The target was the Mgl repressor and galactose ultrainduction factor from Gammaproteobacteria, and the sequence used may represent one domain of it. Its site combined helices, strands and loops, with aliphatic and aromatic side chains lying among polar and acidic ones.

Target sequence: MSTINDVSRLAGVSKATVSRVLSGSRGVKEASRLAVLRAVDELNYRPNVIAQSLLSQSTGCIGVICAMDNINQTTGYLYALEKQFSQHQKHLLLRFANTRTGVMSALDELSNGLCDDVLIIGARFPLEVESENVVLIDCPEAETVNSIQFDHVFAAETACNYLASQGGGRLR

Starting binder sequence: SKRKRIKALKKMIAEAFLSILEQYLKEVEKNGSEEEKSNARRPYSLFVSALEKGDFNGAARIFSIALALFKNFEKRIASQ

A model of the two together, with the target as the first chain:
């Protein structure tokens, strides 16, 4: 398998220059760009996710920790998220964890260079998450700066009030 | 920047929620009463409007209401 070192050697430029050419950065001499592209073609070089991560300081991976037991609702979220991530050239890395310790362990694992950001969905236990890279979805007993919180009591009350105003009677 | 990345992520999440609401509308249009169809269309409109204003917290609240209404619709269909 060809490596970025092989491309650098064959093109006669630094690995940093190879990286800049492959990422589409400005400020690379035309001769160097052409040499890199010829080397890539000759070697049939295919960068992998790890090599791309080193070049861009980004993995393009978004972690998702599913902390809820309702498989039907979980499946709906995951399908919708994966579709949107894929459309934006992102990869979804999935973990299931239904305890505080399990969630925090998964978060540590995913945040250790694997994922740029992490979503935690549906935890029904306290979490203290201070990372700006973490988004909480439907975690009513947790706090962070980047929460997308549902208000299930407010939503139920609002839905009941709406149905009552349409002559549906009292719900709850 | 980190701020720009998180904003883009929140937008992708909001678009995922929108597609869930579109799936809900599709199911209600197929099997719903006229009242149920109207009840599905309104949260969808409000959600889109909230997103156009950049009101992600408002959009999340609207999505919560839509999920509650969809859950009631699913219960009715399942009981037939």
């Amino acid at each position: 398998m060809s490596t970025i070192n092989d491309v650098s050697r064959l093109a006669g430029v630094s690995k940093a220059t190879v990286s800049r050419v492959l990422s589409g950065s400005r400020g690379v001499k035309e001769a160097s760009r052409l040499a890199v592209l010829r080397a890539v073609d000759e070697l049939n070089y295919r960068p992998n996710v790890i090599a791309q991560s080193l070049l861009s300081q980004s993995t393009g991976c978004i972690g998702v920790i599913c902390a809820m037991d309702n498989i039907n609702q979980t499946t709906g979220y995951l399908y919708a998220l994966e579709k949107q991530f894929s459309q934006h050239q992102k990869h979804l890395l999935l973990r299931f964890a239904n305890t505080r310790t399990g969630v925090m362990s998964a978060l540590d694992e995913l945040s250790n260079g694997l994922c740029d950001d992490v979503l935690i969905i549906g935890a029904r236990f306290p979490l203290e998450v201070e990372s700006e890279n973490v988004v909480l979805i439907d975690c009513p007993e947790a706090e962070t700066v980047n929460s997308i919180q549902f208000d299930h009591v407010f939503a139920a009350e609002t839905a009941c009030n709406y149905l009552a105003s349409q002559g549906g009677g009292r719900l709850r | 920047s980190k701020r720009k990345r998180i904003k883009a992520l929140k937008k992708m999440i909001a678009e995922a929620f929108l597609s869930i609401l579109e799936q809900y509308l599709k199911e209600v249009e197929k099997n719903g009463s006229e009242e149920e169809k109207s009840n599905a269309r309104r949260p969808y409109s409000l959600f889109v409007s909230a997103l156009e204003k950049g009101d992600f917290n408002g959009a999340a609240r609207i999505f919560s209401i839509a999920l509650a209404l969809f859950k009631n619709f699913e219960k009715r269909i399942a009981s037939q």

The starting design was an 80-residue helical minibinder. Its first helix ran from the target's D117, E132 and N133, past L119 and I137, to Y77 and A80. Its second helix touched target Y162, and its third lay along target F150 to T158. Every structure and binding outcome here came from computation, with no measurement behind it. Each round altered the incumbent, the best design up to that point, and was judged against it.

Round 1 made the substitution I20R, and predicted affinity was lower. In the binder's first helix, I20 had rested against the target's Y77 and A80, whereas arginine kept only A80. A flexible, charged side chain was probably a poor replacement for a compact hydrocarbon beside the tyrosine ring. The starting design remained the incumbent.

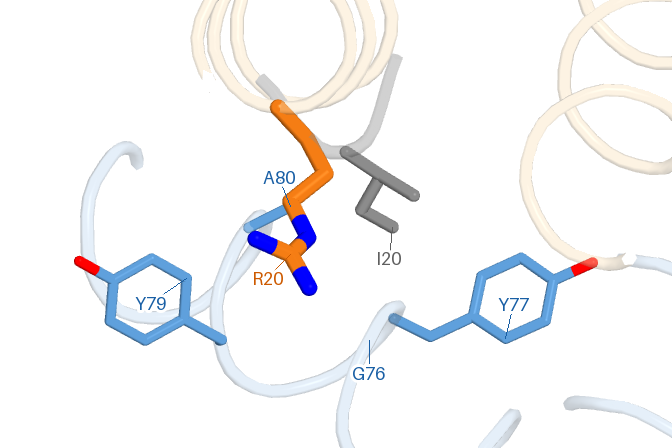
I20R beside target Y77, Y79 and A80, with the old side chain in gray, the new one in orange and target residues in blue. In every panel, a dashed line is a polar contact in that particular model; the text counts only contacts that most of the models share.

In round 2, F17I left predicted affinity about the same. F17, also in the binder's first helix, had lain against the target's Y77 and F150, while the shorter isoleucine only grazed F150. The contacts did not explain why this loss cost so little, but an aromatic ring appeared dispensable here. The substitution was not kept.

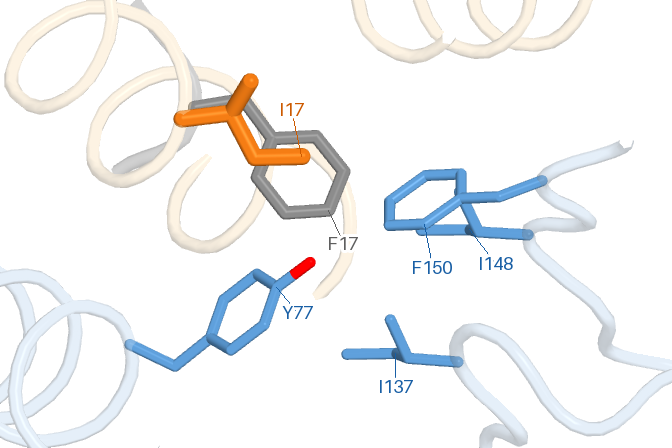
F17I with target Y77, I137, I148 and F150.

Round 3 tried F17M, which was predicted to strengthen binding. Methionine reached both target rings, Y77 and F150. The binder's A16 now met Y77 too, the backbone of its I13 formed a hydrogen bond to that tyrosine, and its M12 reached target Q84, although binder L9 lost target L119 and binder F63 lost Y77. Longer than isoleucine and more pliable than phenylalanine, methionine may have filled the space while letting the helix settle. This design became the incumbent.

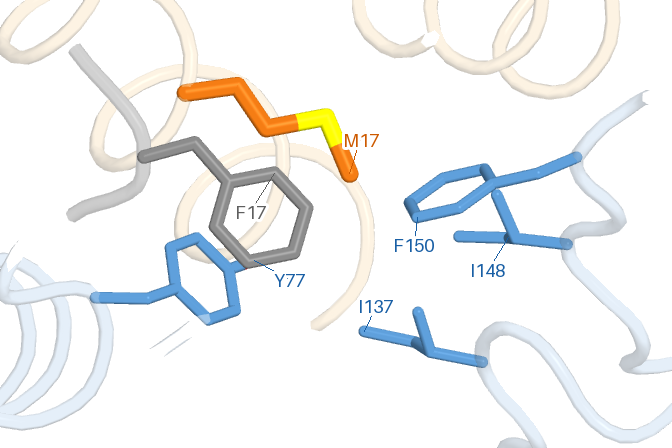
F17M among target Y77, I137, I148 and F150.

For R5I+I20V+I65M in round 4, predicted affinity was lower. Replacing R5 in the binder's first helix removed a salt bridge to target D117 and a hydrogen bond to target N133. Valine at 20 kept the target's Y77 but lost T75 and A80. In the third helix, methionine at 65 exchanged target F154 for T158 and A159, and the binder as a whole moved. The lost charge pair was a plausible cause, but the three effects could not be separated. The incumbent stood.

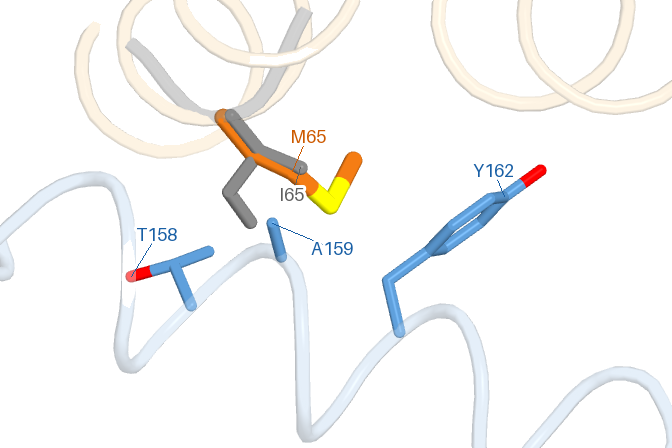
I65M near target T158, A159 and Y162, with the old binder laid onto the new pose.

Round 5 combined I6Y+N39V+L69F and was predicted to impair binding severely. No reliable placement of the binder emerged, so new contacts could not be read. Binder I6 had been enclosed by the target's D117, E132, N133, V135 and N146, while binder N39 and L69 had only brushed target Y162. A tyrosine may have been too bulky for the enclosed position, though either companion could have contributed. The set was discarded.

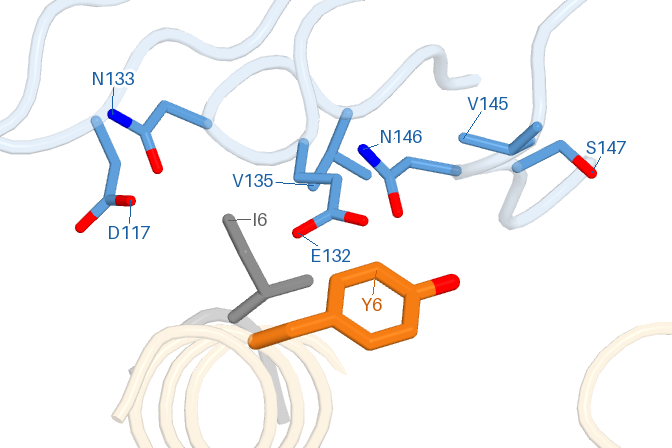
I6Y with target D117, E132, N133, V135 and N146.

E35D, in round 6, made no appreciable difference to predicted binding. The glutamate in the binder's second helix had only skimmed target Q166, and the shorter aspartate held no lasting contact. Keeping the charge while giving up so marginal a contact seemed to matter little, and the incumbent was retained.

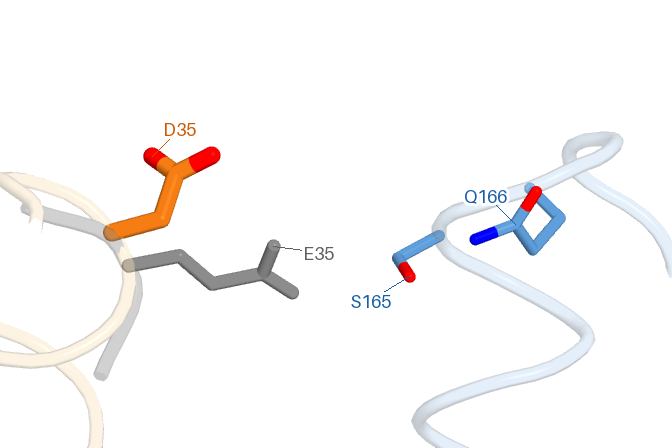
E35D near target S165 and Q166.

Round 7 introduced A60L, and predicted affinity fell. The alanine in the binder's third helix had sat against target F150, but leucine found no stable partner and the binder changed position. Its F63 and I65 gained target Y77 and A159, respectively, while its I6 lost target E132 and V135 and its K10 lost target N146. The larger side chain probably lacked room and displaced the binder at the first helix's expense. Alanine stayed.

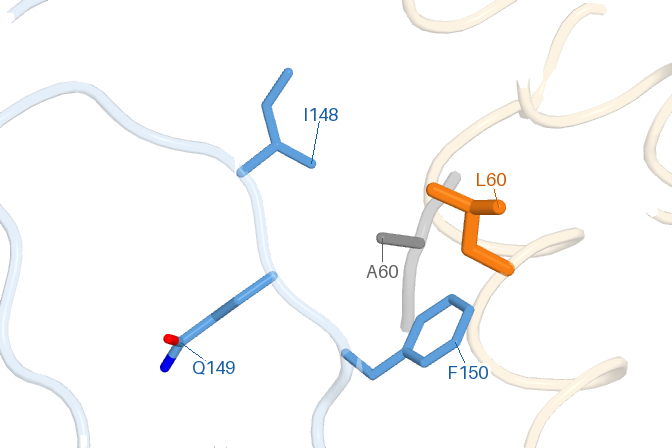
A60L beside target I148, Q149 and F150.

With N39D+I65Q in round 8, predicted affinity was essentially unchanged. Aspartate at binder position 39 gave up a faint touch on target Y162, and glutamine at 65 leaned on target F154 as isoleucine had. The binder moved, and its M12 lost target Q84. Unless the two effects cancelled, position 65 did not need a large hydrophobic residue. Neither substitution was carried forward.

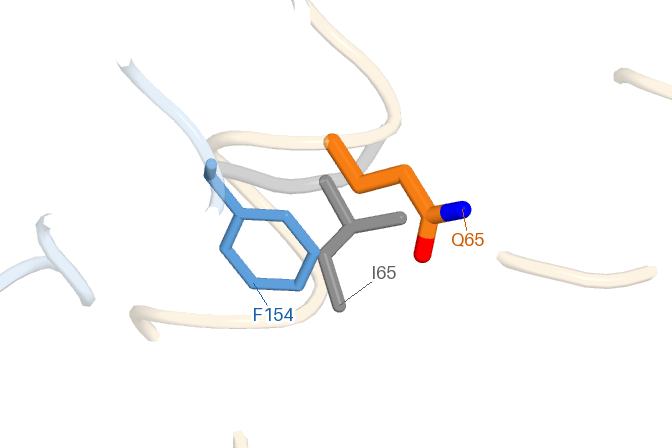
I65Q next to target F154.

Round 9 paired I6V+A60L, which was predicted to weaken binding greatly. The complex could not be modelled with confidence. Valine shortened the binder side chain that had nestled among target D117, E132, N133, V135 and N146, and leucine at 60 had already been unfavorable alone. The steeper decline suggested that trimming I6 added to the harm, although I6V was not tested by itself. The incumbent was kept.

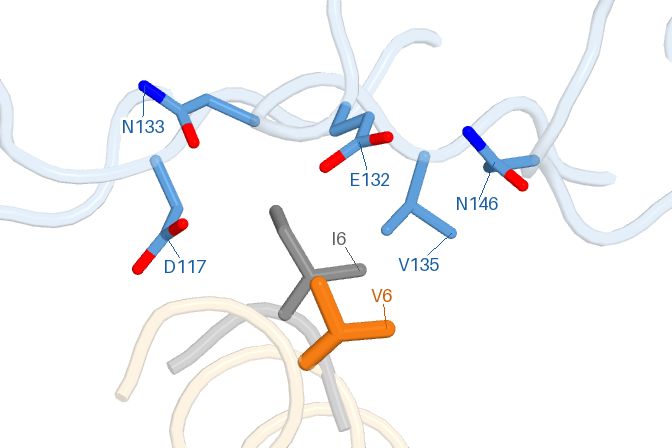
I6V among target D117, E132, N133, V135 and N146.

In round 10, I13L gave a far lower predicted affinity. I13, in the middle of the binder's first helix, had contacted the target's L119, V135, I137 and I148 and made a backbone hydrogen bond to Y77. Leucine kept L119 and I137 and added L81, but lost the other contacts and the hydrogen bond. Binder L9 regained target L119, while binder K10 lost target N146. Since the two residues are isomers, shape was the likely problem: leucine branches farther from the backbone and may have disturbed the helix's seating. It was rejected.

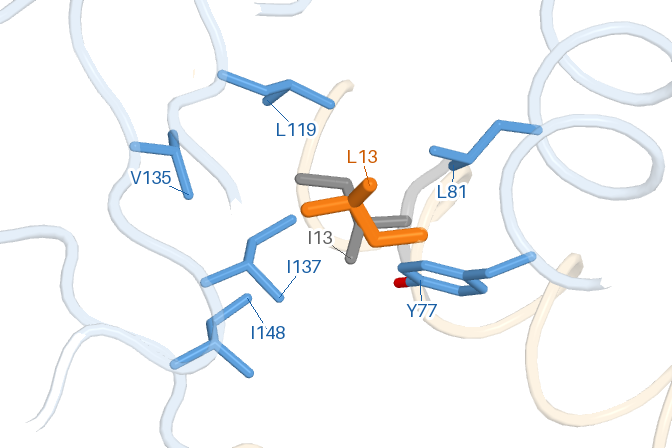
I13L with target Y77, L81, L119, V135, I137 and I148.

Round 11 tested I65A, and predicted affinity was higher. The binder's isoleucine had leaned on target F154, whereas alanine met target T158. That exchange alone did not explain the gain. A small side chain with a strong helical preference may have let the third helix lie more comfortably against the target, which would fit the absence of any gain in the designs carrying methionine or glutamine there. The I65A design took over as incumbent.

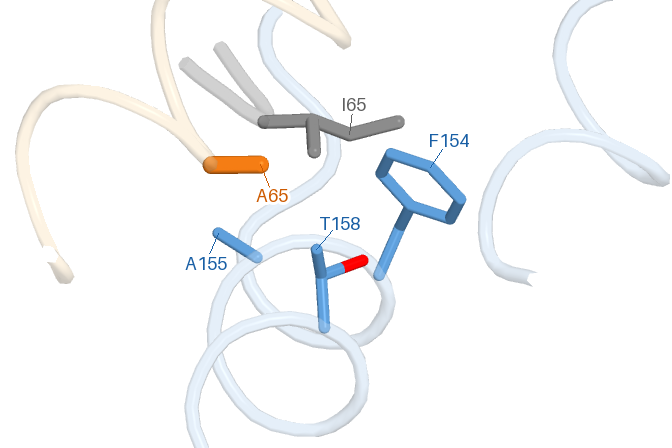
I65A beside target F154, A155 and T158.

Y24H, in round 12, was predicted to impair binding sharply. Y24 in the binder's first helix had only brushed target T74 and T75, and histidine made no persistent contact. The larger changes lay elsewhere: binder I13 lost target V135 and its hydrogen bond to target Y77, and binder A16 also lost Y77, which binder F63 now touched. The tyrosine may have supported the binder's own fold or the seating of this helix, since its direct contacts hardly accounted for so large a drop. Y24 was retained.

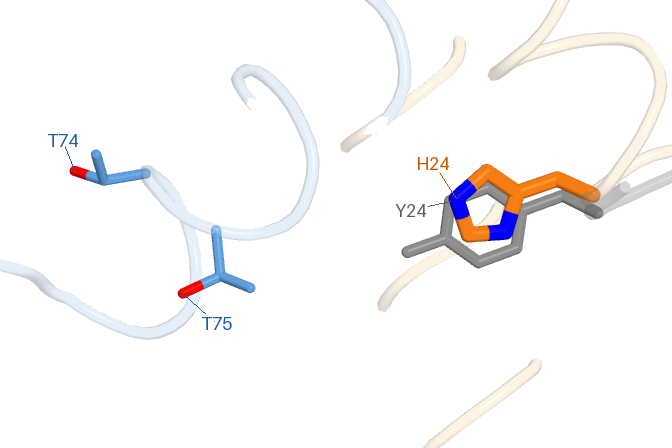
Y24H near target T74 and T75.

Round 13 brought together R5M+K10N+P43K, and predicted affinity was much lower. The prediction gave no dependable bound arrangement. Methionine could not reproduce the salt bridge from binder R5 to target D117, and asparagine was shorter than binder K10, which had extended along target N146 and I148. P43, in the binder's second helix, had no regular contact with the target, but replacing it could have affected the fold. No single substitution could be blamed, and none was kept.

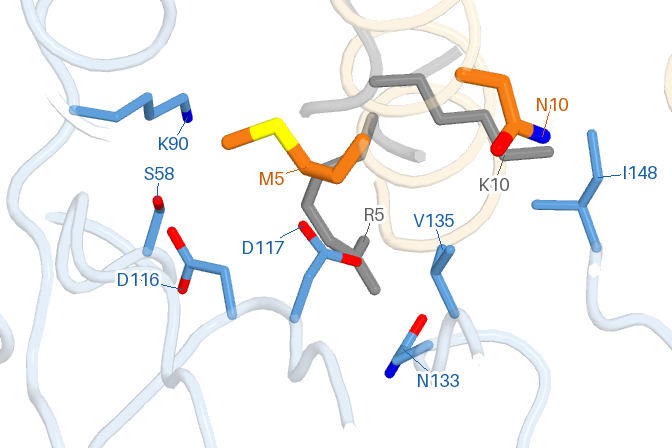
K10N and R5M with nearby target residues including D117, N133, V135 and I148.

Round 14 made I13A+S38R+A60G, which was predicted to improve binding. Alanine at binder position 13 gave up the target's L119, V135, I137 and I148 but preserved the backbone hydrogen bond to Y77. Glycine at 60 only grazed target I148 to F150, and arginine at 38 lost serine's faint contact with target Y162. Binder L9 gained target L119, K10 gained target V135, and R5 formed a hydrogen bond to the backbone of target D116, while a few other contacts lapsed, including binder L9 with target F85. Smaller side chains may have allowed a closer approach, but the credit belonged to the set, which became the incumbent.

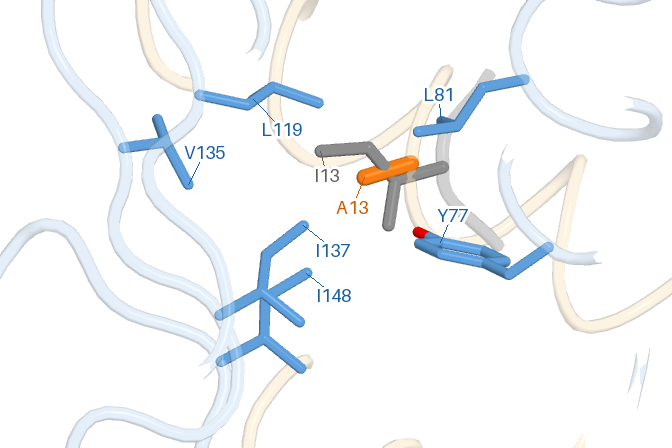
I13A with target Y77, L81, L119, V135, I137 and I148.

A13V, in round 15, was predicted to weaken binding. The binder's valine kept the hydrogen bond to target Y77 and restored contact with target L119, I137 and I148. Although binder L9 also recovered target F85, R5 lost its bond to target D116, K10 lost target S147, and M12 lost target I62. Filling the hydrophobic patch apparently cost the neighbors more than it returned, perhaps by propping the helix away. Alanine remained in the incumbent.

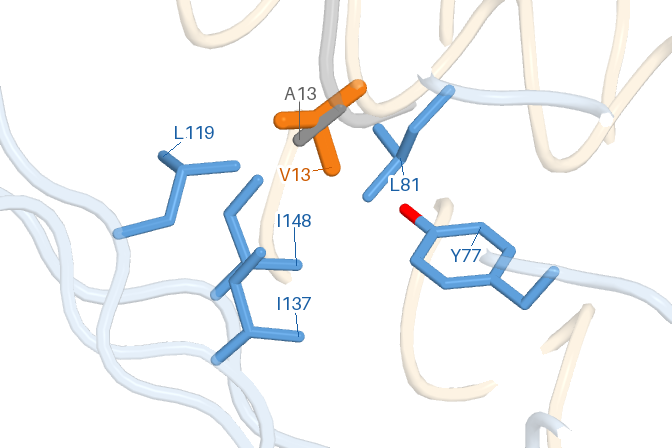
A13V beside target Y77, L81, L119, I137 and I148.

For A13T+A14M+G60L in round 16, predicted affinity dropped steeply. No trustworthy complex was obtained. All three substitutions enlarged small binder residues close to the target: A13 by Y77, A14 by I148, and G60 by I148 to F150. Crowding was a reasonable inference, consistent with the earlier results for valine at 13 and leucine at 60, but the individual shares were unknown. The incumbent held.

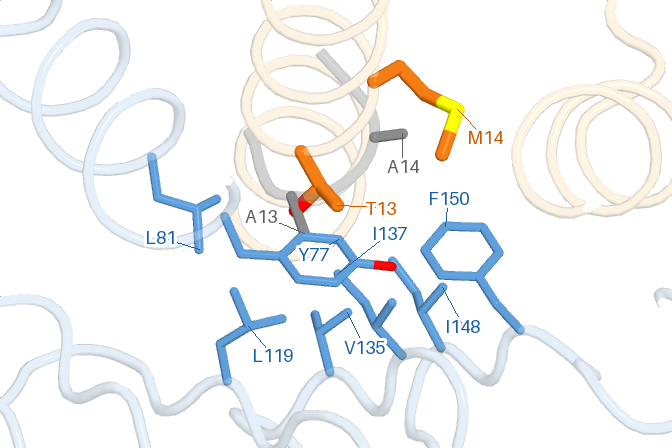
A13T and A14M with target residues including Y77, L119, I137, I148 and F150.

Round 17 combined K2S+S64P, and predicted affinity rose. Serine at the start of the binder's first helix stayed against target E132, as lysine had. In the third helix, proline gave up serine's hydrogen bond to the backbone of target D151 and rested against target F150 and A155. Binder A65 also gained A155, while binder A68 lost it and binder E35 lost target Q166. Proline often disrupts helices, but here its nonpolar ring may have suited the surface. Neither substitution was tried alone, and both passed into the new incumbent.

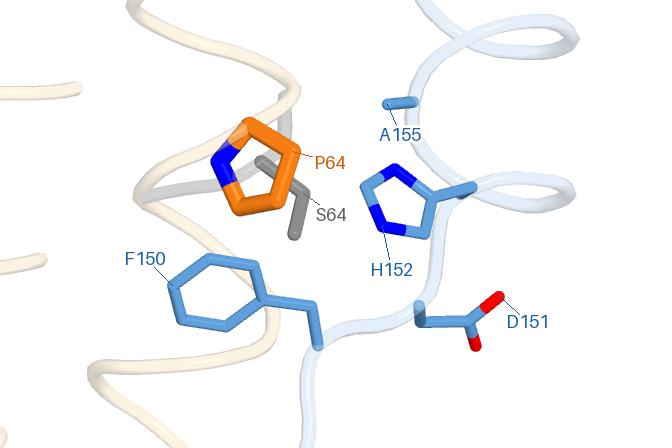
S64P beside target F150, D151, H152 and A155.

In round 18, E15Q left predicted binding about level. Glutamate and glutamine at this position in the binder's first helix both lay against target Q84, suggesting that the contact did not depend on charge. The substitution was not adopted.

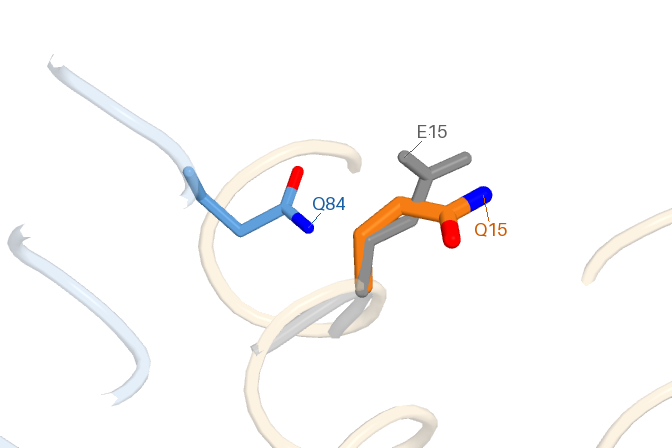
E15Q next to target Q84.

The best design overall was the one from round 17, carrying K2S+I13A+F17M+S38R+A60G+S64P+I65A. Its predicted affinity was far higher than that of the starting design, and its interface was modelled with confidence.

Final binder sequence: SSRKRIKALKKMAAEAMLSILEQYLKEVEKNGSEEEKRNARRPYSLFVSALEKGDFNGAGRIFPAALALFKNFEKRIASQ

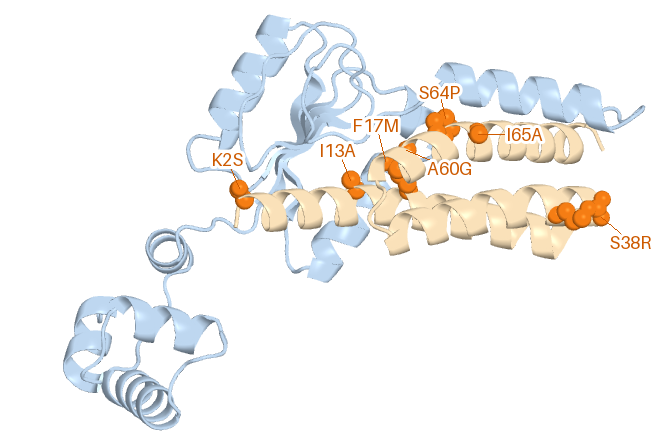
The whole final complex, with the target in pale blue, the binder in pale orange and side chains that differ from the start as orange spheres.

Against this target, the predictions favored a first helix held at several points. Binder R5 paired with target D117, I6 fitted among target E132, N133, V135 and N146, and K10 formed hydrogen bonds to the backbone of target V145 and S147. Designs altering these three fared worse, though always with other substitutions present. Binder L9 and M12 covered hydrophobic residues around target I62. Around target Y77, the preferred binder residues were alanine at 13, with its backbone hydrogen bond, a flexible methionine at 17 and a nonpolar isoleucine at 20, with tyrosine kept at 24 despite its scant contact.

Along the target's F150 to T158, the predictions favored compact binder residues: glycine or alanine at 60, alanine at 65 and, as part of a pair, proline at 64. Beside them, binder R61 formed a salt bridge with target D151 and F63 lay against target I71 and F150. Binder positions 15 and 35 tolerated conservative changes. The predictions disfavored arginine at 20, histidine at 24, leucine at 13 or 60, and valine in place of alanine at 13, where added contact came at the expense of the neighboring residues' fit.